Substitutions in a nanobody against a DUF4878 domain-containing protein

The target was a DUF4878 domain-containing protein from Bacillales, and the sequence used may represent just one domain of it. The site combined short stretches of strand with neighbouring loops. Structures and changes in binding were all predicted by computation, and none was measured.

Target sequence: MKRLVTVLLGTIWLAGCGSSGPAVEELDRVPREVEEAIETEHSLQMIDNGTASYLVFRTYLSVKPEFETRGSTLIIDLKEAPPKSDQIKTHVYKVETDWKLDTIETRINGEPAPFAVITSI

Starting nanobody sequence: QVQLQESGGGLVEAGGSLRLSCLGSGLVSSIKYYGWFRQAPGKEREFVASINASGDDTNYADSVKGRFTISRDNAKNTVYLQMSSLKPEDTAVYYCAGFPDSRLSVWGQGTQVTVSS

Modelled complex:
């Protein structure tokens, strides 16, 4: 019953923690197999490929993600901000799994937001 | 259920100023974010400025920063775009948009702004 979740805070990458550091990273380029699994009718989806989980959030709005670990739970809070586009954008956050994390909790603007779909690829 | 109507467009000389208004009617309390967008002839519609419901978080396109100011008056259900130092390249149809949530948008019919040299 364990869910492993990788945590990395901030918008700046720090490589000084060696190879064992967990990472949460917004992707500019989405792996093909992940992109093909995105279901555009949903705003919030999780895609898991066995080595990482991909959080997919589709919105008209700008997004300022915040990350927090509480015990073995990674909290991802997707703070919405005024839009910069007239089209829905797809945000993909890569979360590398870690034996120290059991659960990912997603929030939108501080309120719990369940995934519409969870997909294994 | 929500309607947006722009006003305040017109013809203005380069260097001049205009204030656009976007009046909301209907279930306006559902709108969490507003934006101004514009479309010049033969071009795709582009972002201009946006604002949250409380008016304290805003975004601007780089091309308008320092010249345009978005604001709102919640008592009047109105969003404004104050345009200053206007240039011929600001000529466009300006649209007001409302965003009730992450997946929905509501649009006005647009108002023409023409900046002559």

Numbering runs sequentially along each chain, with no antibody scheme. The nanobody's Tyr33 (CDR1) and its Ser50, Asp57 and Asn59 (CDR2) gathered around the target's Glu80–Lys84 stretch. Framework residues Phe37, Arg45, Phe47 and Trp107 met target Lys84–Asp86, while CDR3 lay against target Thr59–Leu61 and reached Ser43. Every substitution below was in the nanobody. Each variant was built from and compared with the current lead, the best design up to that point, which was initially the starting sequence.

The first variant, p.Asp101Asn in CDR3, was predicted to be harmless. Both the acid and its neutral amide only grazed target Leu61, so the charge appeared dispensable. Nearby, the nanobody's Ser102 lost a backbone hydrogen bond to target Thr59 without evident cost. With nothing gained, the substitution was not kept.

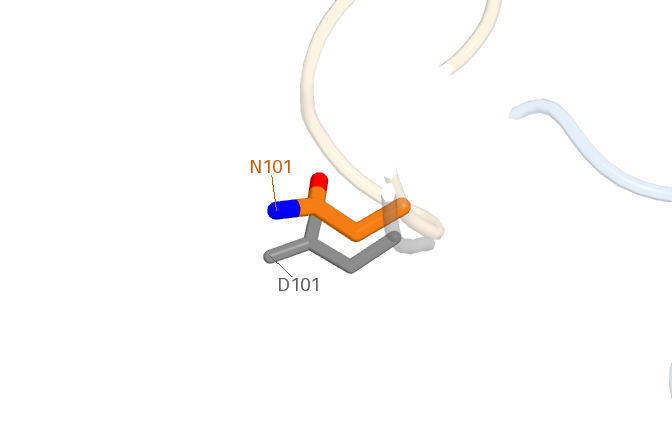
Close-up of p.Asp101Asn, with no target residue near enough to draw; close-ups show the old side chain in gray, the new one in orange and target residues in blue. In every panel, a dashed line is a polar contact in that particular model; only those that persist from model to model count as bonds in the text.

Variant 2 paired p.Ser50Met with p.Asn59Ile in CDR2 and was predicted to be very harmful. Ser50 had rested on target Pro82 and Pro83, hydrogen bonding to the Pro83 backbone. Asn59 had bonded to the Pro82 backbone and leaned on Lys84. Neither hydrophobic replacement could supply such a bond, and no reliable binding pose emerged, though the blame could not be divided.

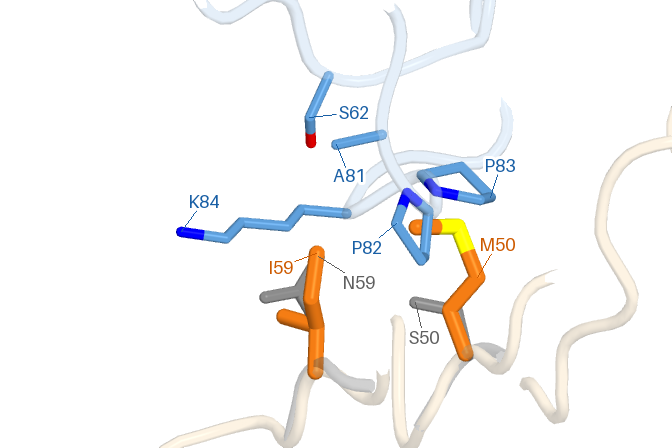
The p.Ser50Met and p.Asn59Ile variant laid onto the earlier design's pose, with target Ser62 and Ala81–Lys84.

Combining p.Ser50Val with p.Arg103Phe was also predicted to be strongly harmful. Val50 still touched both target prolines but lacked the hydroxyl that had bonded to Pro83. The nanobody's Asn59 lost its hydrogen bond too, and Tyr33 and Asp57 lost packing on target Ala81 and Pro82, respectively. In CDR3, Arg103 had touched target Ser43, whereas Phe103 spread across Glu41, His42, Ser43, Arg58 and Ile88. Loosening around the prolines may have outweighed this wider contact, but neither substitution was tested alone.

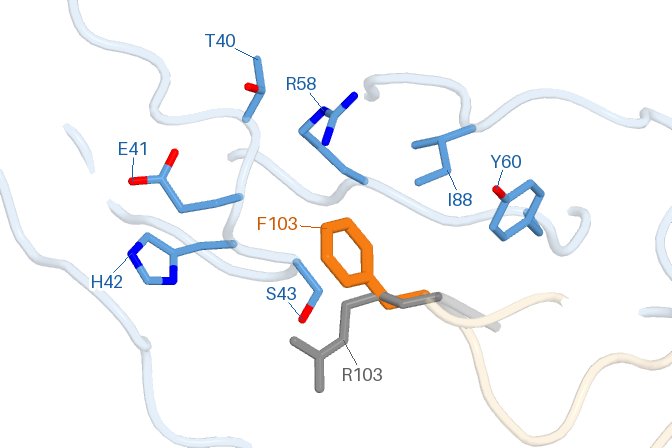
Close-up of p.Arg103Phe with target Thr40–Ser43, Arg58, Tyr60 and Ile88.

For p.Asp101Glu with p.Ser102Leu, the prediction was substantial harm. Glu101 made no stable contact with the target. Leu102 preserved serine's backbone hydrogen bonds to target Thr59 and Tyr60 and extended its packing to Ser43, Phe57 and Glu80, while the nanobody's Arg103 lost touch with Ser43. The contacts did not readily explain so large a penalty.

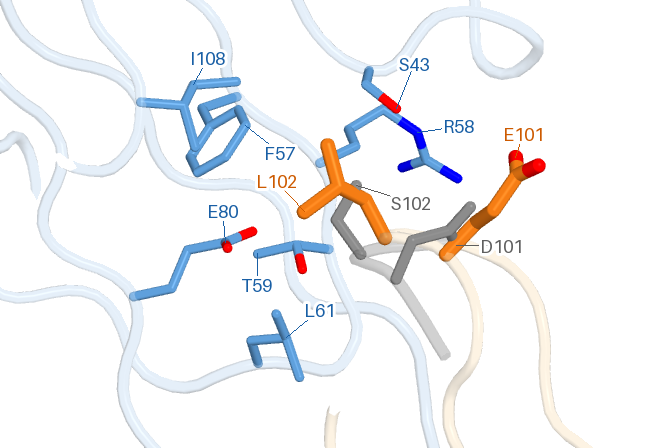
Close-up of p.Asp101Glu and p.Ser102Leu with target Ser43, Phe57–Thr59, Leu61, Glu80 and Ile108.

On its own, p.Ser50Phe was predicted to be severely harmful. The complex could no longer be modelled with confidence. Serine had fitted against the target's rigid proline pair while bonding to its backbone, so a phenyl ring probably both crowded the space and left that backbone without its partner.

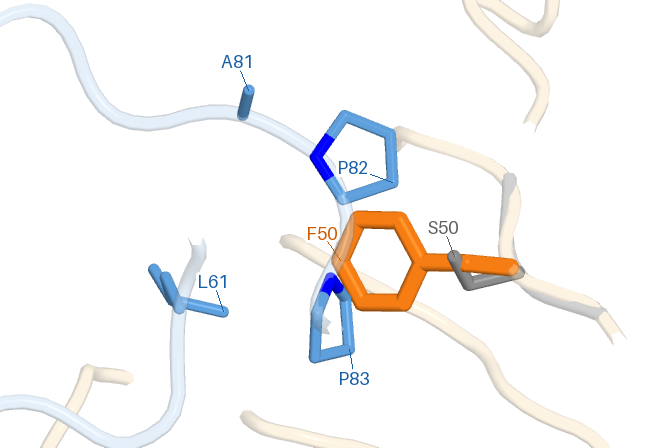
The p.Ser50Phe variant placed on the earlier design's pose, with target Leu61 and Ala81–Pro83.

Variant 6, p.Ser50Met with p.Asp57Tyr, was predicted to be highly harmful. Asp57 had formed a salt bridge with target Lys64 and packed against Pro82. The pair removed both that charge and the Ser50 hydroxyl while adding bulk beside the prolines. Either change could have accounted for the lack of a dependable pose.

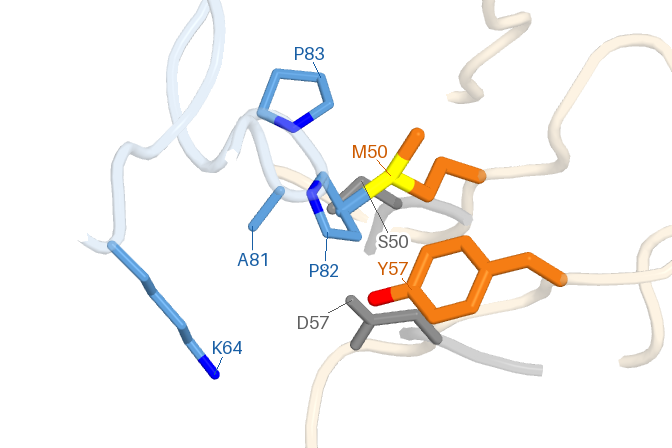
Close-up of p.Ser50Met and p.Asp57Tyr with target Lys64 and Ala81–Pro83.

Great harm was predicted for p.Asn59Trp alone. Asparagine's compact amide had bonded to the backbone of target Pro82 while lying against Lys84, and tryptophan yielded no convincing complex. Although an indole can donate a hydrogen bond, its size and shape probably prevented it from making this one.

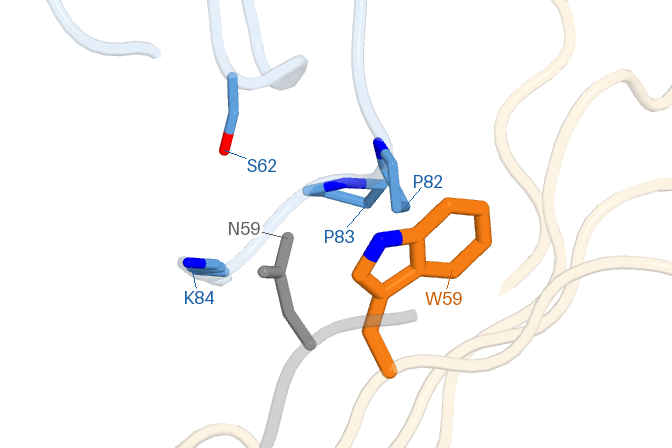
Close-up of p.Asn59Trp with target Ser62 and Pro82–Lys84.

The single substitution p.Asp101Val was predicted to be very harmful. The nanobody's placement became uncertain, which the faint original contact with target Leu61 could not explain. Since asparagine had been tolerated, one possibility was that branched, nonpolar valine disturbed the shape of CDR3. A residue can matter while scarcely touching the target.

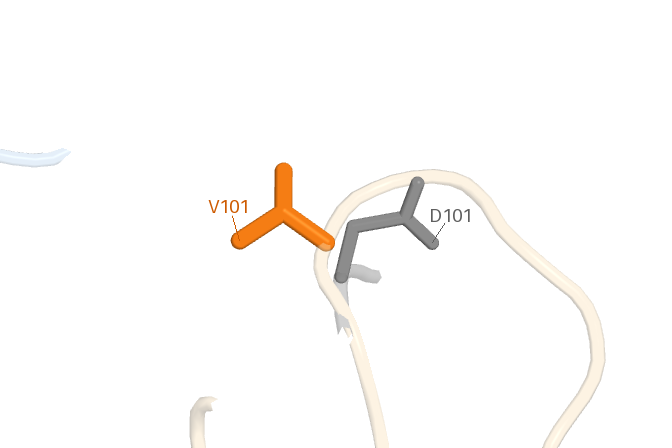
The p.Asp101Val variant overlaid on the earlier design's pose, with no target residue close enough to draw.

Together, p.Ser102Ala and p.Leu104Asn were predicted to be helpful. Ala102 kept the backbone-to-backbone hydrogen bond with target Tyr60 and the packing on Thr59, gave up the backbone bond to Thr59, and newly touched Phe57. Residue 104 only brushed target Tyr60 before and after. A methyl group may have suited the spot beside Phe57, or asparagine may have suited a position with little target contact better than leucine did, but the two effects were not separated. This variant became the current lead, and both substitutions were carried forward.

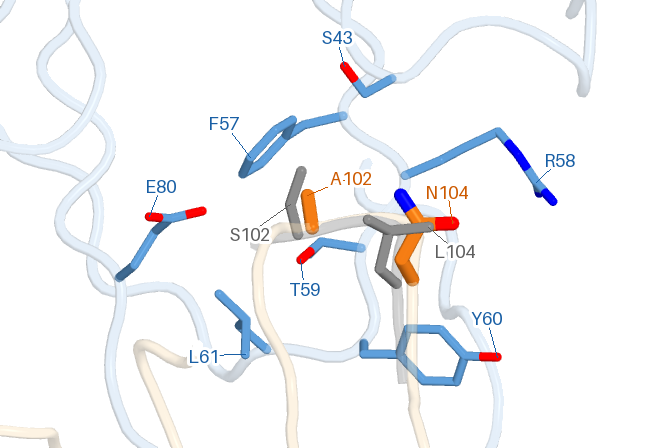
Close-up of p.Ser102Ala and p.Leu104Asn with target Ser43, Phe57–Leu61 and Glu80.

Against that lead, p.Tyr33Ile with p.Ala102Val was predicted to be strongly harmful. Tyr33 had lain across target Leu61 and Glu80–Pro83 and hydrogen bonded to the Glu80 backbone, while Ala102 had sat close against the Thr59 strand. No credible pose remained. Losing a flat ring or adding a branched side chain beside the strand could each have been responsible.

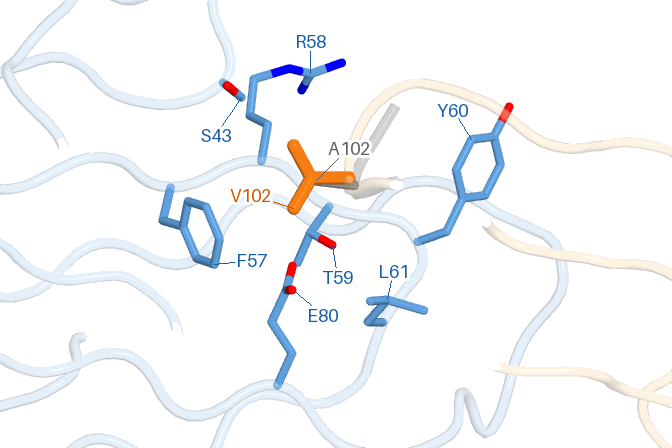
Close-up of p.Ala102Val with target Ser43, Phe57–Leu61 and Glu80.

Variant 11 carried p.Tyr33His and p.Asp57Asn and was predicted to be harmless. His33 lost the contacts with target Glu80 but still covered Leu61, Ala81, Pro82 and Pro83, suggesting that the ring mattered more than the hydroxyl. Asp57 no longer showed its salt bridge in the current lead, and Asn57 packed on target Pro82 just as it had. The nanobody's Asn52 also gained contact with that proline. The current lead stayed unchanged.

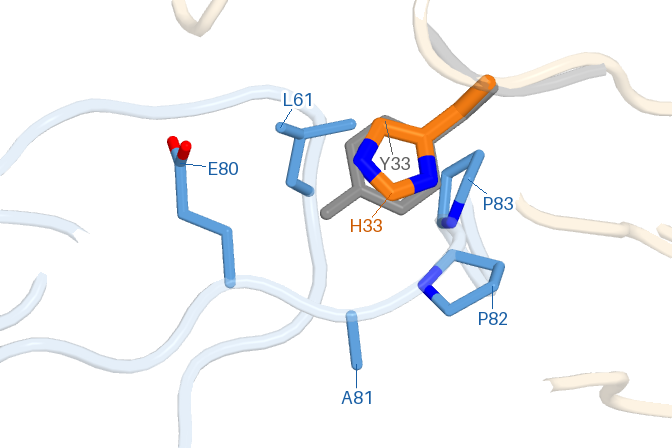
Close-up of p.Tyr33His with target Leu61 and Glu80–Pro83.

With p.Phe99Gly in CDR3, the predicted effect was severely harmful. Phenylalanine had packed against target Tyr60, Leu61 and Pro83, spanning both main segments of the site. Glycine gave no trustworthy pose, probably because it emptied this hydrophobic junction and made the loop more flexible.

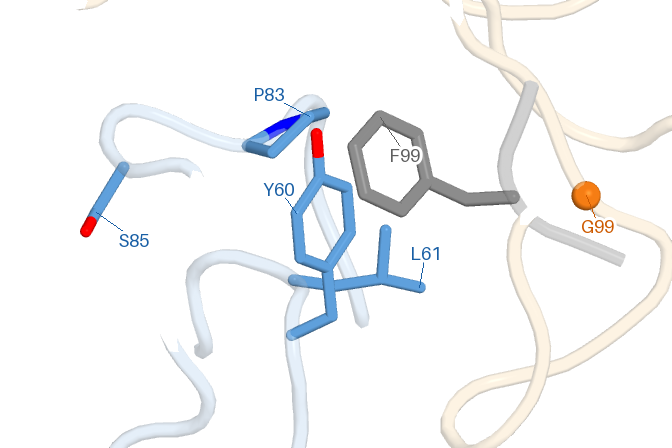
Close-up of p.Phe99Gly with target Tyr60, Leu61, Pro83 and Ser85.

The pair p.Ser50Met and p.Asp57Tyr, now made in the current lead, was again predicted to be highly harmful. As before, the nanobody found no well-defined position. This time Asp57 had no salt bridge to lose, which pointed toward crowding at target Pro82 and Pro83 or loss of the Ser50 hydrogen bond.

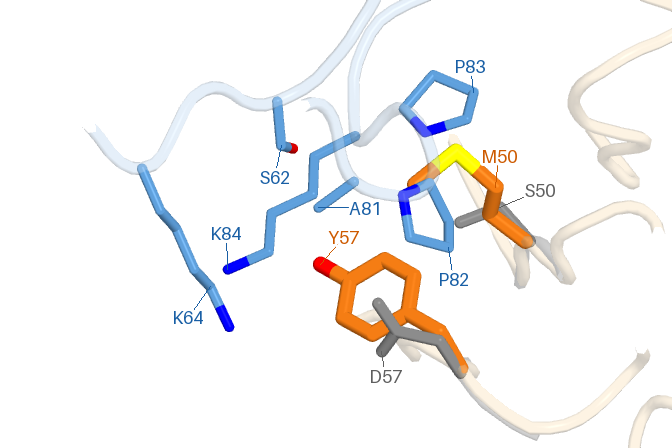
The p.Ser50Met and p.Asp57Tyr variant laid onto the earlier design's pose, with target Ser62, Lys64 and Ala81–Lys84.

Introducing p.Tyr33Leu and p.Phe99Leu together was predicted to be very harmful. Both rings had contacted target Leu61 and Pro83, and with leucines no secure pose was found. Aromatic faces stack well against proline, so hydrophobic character alone may have been insufficient at one or both positions.

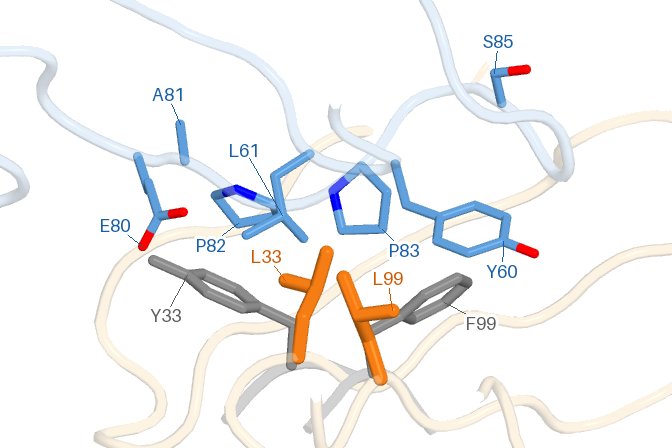
The p.Tyr33Leu and p.Phe99Leu variant placed on the earlier design's pose, with target Tyr60, Leu61, Glu80–Pro83 and Ser85.

Variant 15, p.Arg103Gln, was predicted to be harmless. In the current lead, Arg103 packed along target Glu41, His42 and Ser43 and hydrogen bonded to the Glu41 backbone. Glutamine bonded to the His42 backbone instead and retained the packing on Ser43. A positive charge thus seemed unnecessary, but the exchange brought no advantage and was not kept.

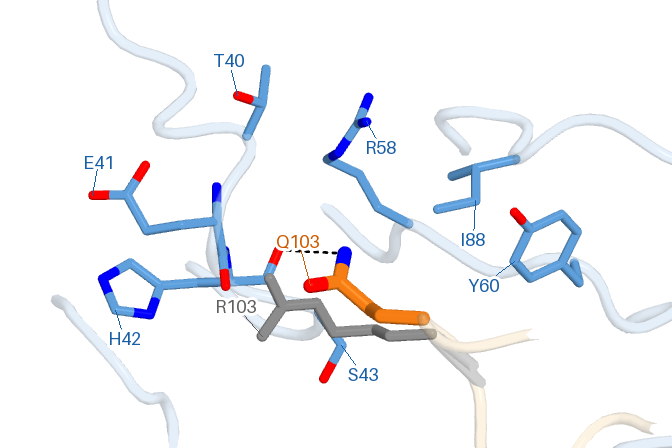
Close-up of p.Arg103Gln with target Thr40–Ser43, Arg58, Tyr60 and Ile88.

Serious harm was predicted when p.Ser50Arg accompanied p.Ala102Leu. Both enlarged small residues that had sat directly against the target, Ser50 on the prolines and Ala102 on Phe57 and Thr59, and the modelled complex became unreliable. Leucine had been accommodated at 102 in variant 4, albeit in a poor design, so arginine was the stronger suspect, without proof.

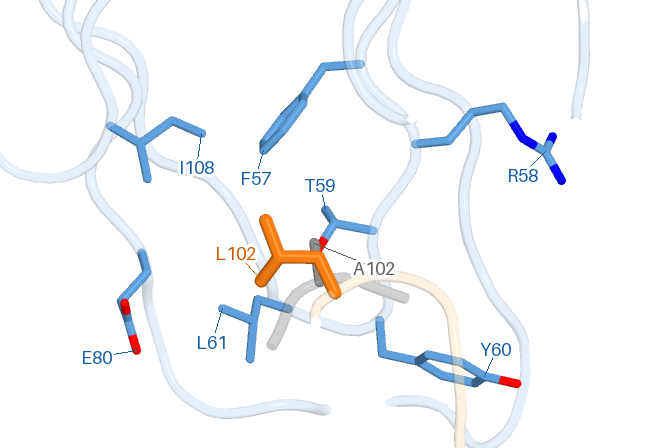
Close-up of p.Ala102Leu with target Phe57–Leu61, Glu80 and Ile108.

The combination of p.Arg103Asn and p.Asn104Asp was predicted to be harmful, though less drastically. Asn103 touched only target Ser43, losing arginine's contacts with Glu41 and His42 without the substitute hydrogen bond that glutamine had made. Asp104 still only skimmed target Tyr60, and the nanobody's Ala102 regained a backbone bond to Thr59. The shorter reach at 103 or the new negative charge at 104 might have caused the decline.

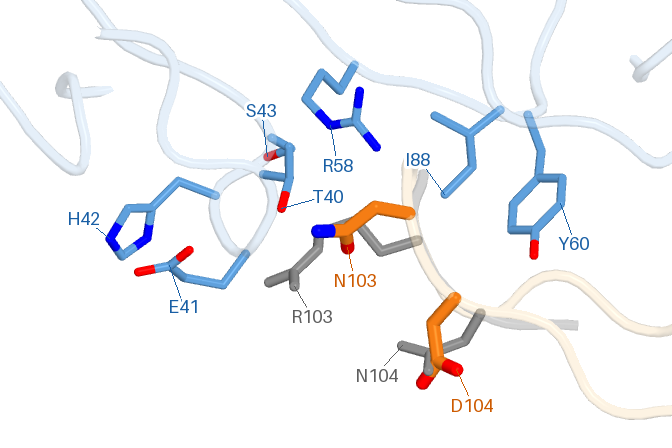
Close-up of p.Arg103Asn and p.Asn104Asp with target Thr40–Ser43, Arg58, Tyr60 and Ile88.

By itself, p.Ser50Lys was predicted to be strongly harmful. Lysine can donate hydrogen bonds, yet it produced no believable pose. Its long, charged side chain probably could not fit where serine had met target Pro82 and Pro83, in keeping with the poor predictions for every other variant altered here.

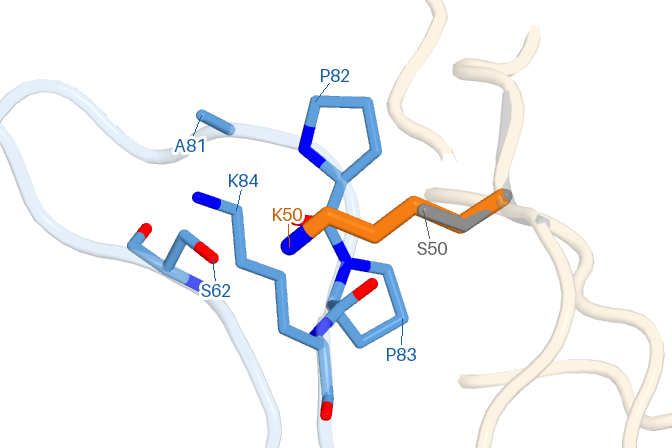
The p.Ser50Lys variant overlaid on the earlier design's pose, with target Ser62 and Ala81–Lys84.

Variant 19, p.Arg103Leu, was predicted to be helpful. Leucine gave up the hydrogen bond and packing with target Glu41, kept His42 and Ser43, and gained Arg58 and Ile88. It plausibly fitted against Ile88 and the nonpolar stem of Arg58, while also removing a positive charge near that arginine. Phenylalanine had reached the same patch in variant 3, where p.Ser50Val may have masked any benefit. This variant became the current lead.

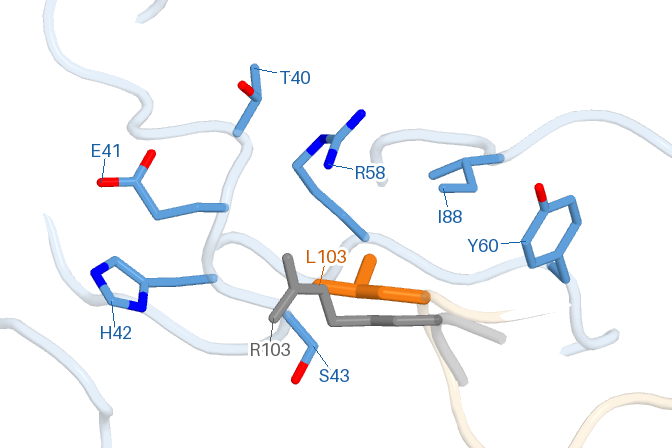
Close-up of p.Arg103Leu with target Thr40–Ser43, Arg58, Tyr60 and Ile88.

That design was the best overall, carrying p.Ser102Ala, p.Arg103Leu and p.Leu104Asn. Its interface was modelled with confidence, and it was predicted to bind far better than the starting nanobody.

Final nanobody sequence: QVQLQESGGGLVEAGGSLRLSCLGSGLVSSIKYYGWFRQAPGKEREFVASINASGDDTNYADSVKGRFTISRDNAKNTVYLQMSSLKPEDTAVYYCAGFPDALNSVWGQGTQVTVSS

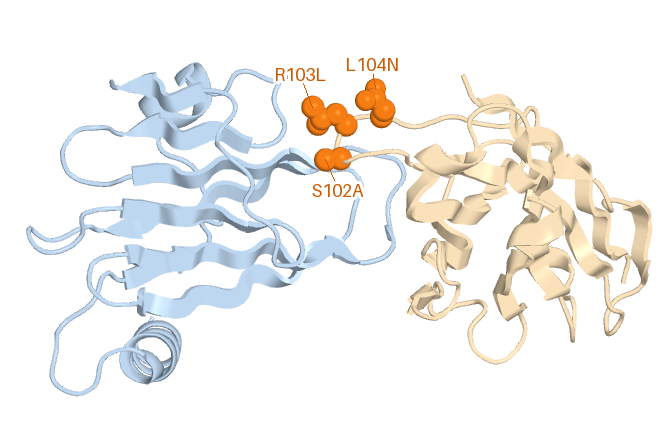
The whole final complex, with the target in pale blue, the nanobody in pale orange and side chains that differ from the start as orange spheres.

Overall, the predictions favored a close fit around target Pro82 and Pro83. Small, polar Ser50 and Asn59 in the nanobody bonded to the backbone there, and every variant replacing either with something bulkier or more hydrophobic fared badly. Rings were favored at nanobody positions 33 and 99, against target Tyr60, Leu61 and the prolines, with histidine tolerated at 33. Aspartate or asparagine served at 57 and 101, whereas valine at 101 was strongly disfavored.

Along the target strand, the favored CDR3 had alanine at 102, paired through its backbone with target Tyr60, and asparagine at 104. Larger residues at 102 appeared only in poorly performing pairs. The clearest individual gain came from leucine at 103, against target His42, Ser43, Arg58 and Ile88. The nanobody's Ser105 hydrogen bond to target Tyr60 and its framework contacts, including the Arg45 salt bridge to target Asp86, persisted but were never tested. The predictions thus favored adding hydrophobic contact near target Ile88 while avoiding extra bulk, or the loss of rings and backbone hydrogen bonds from serine and asparagine, around the prolines.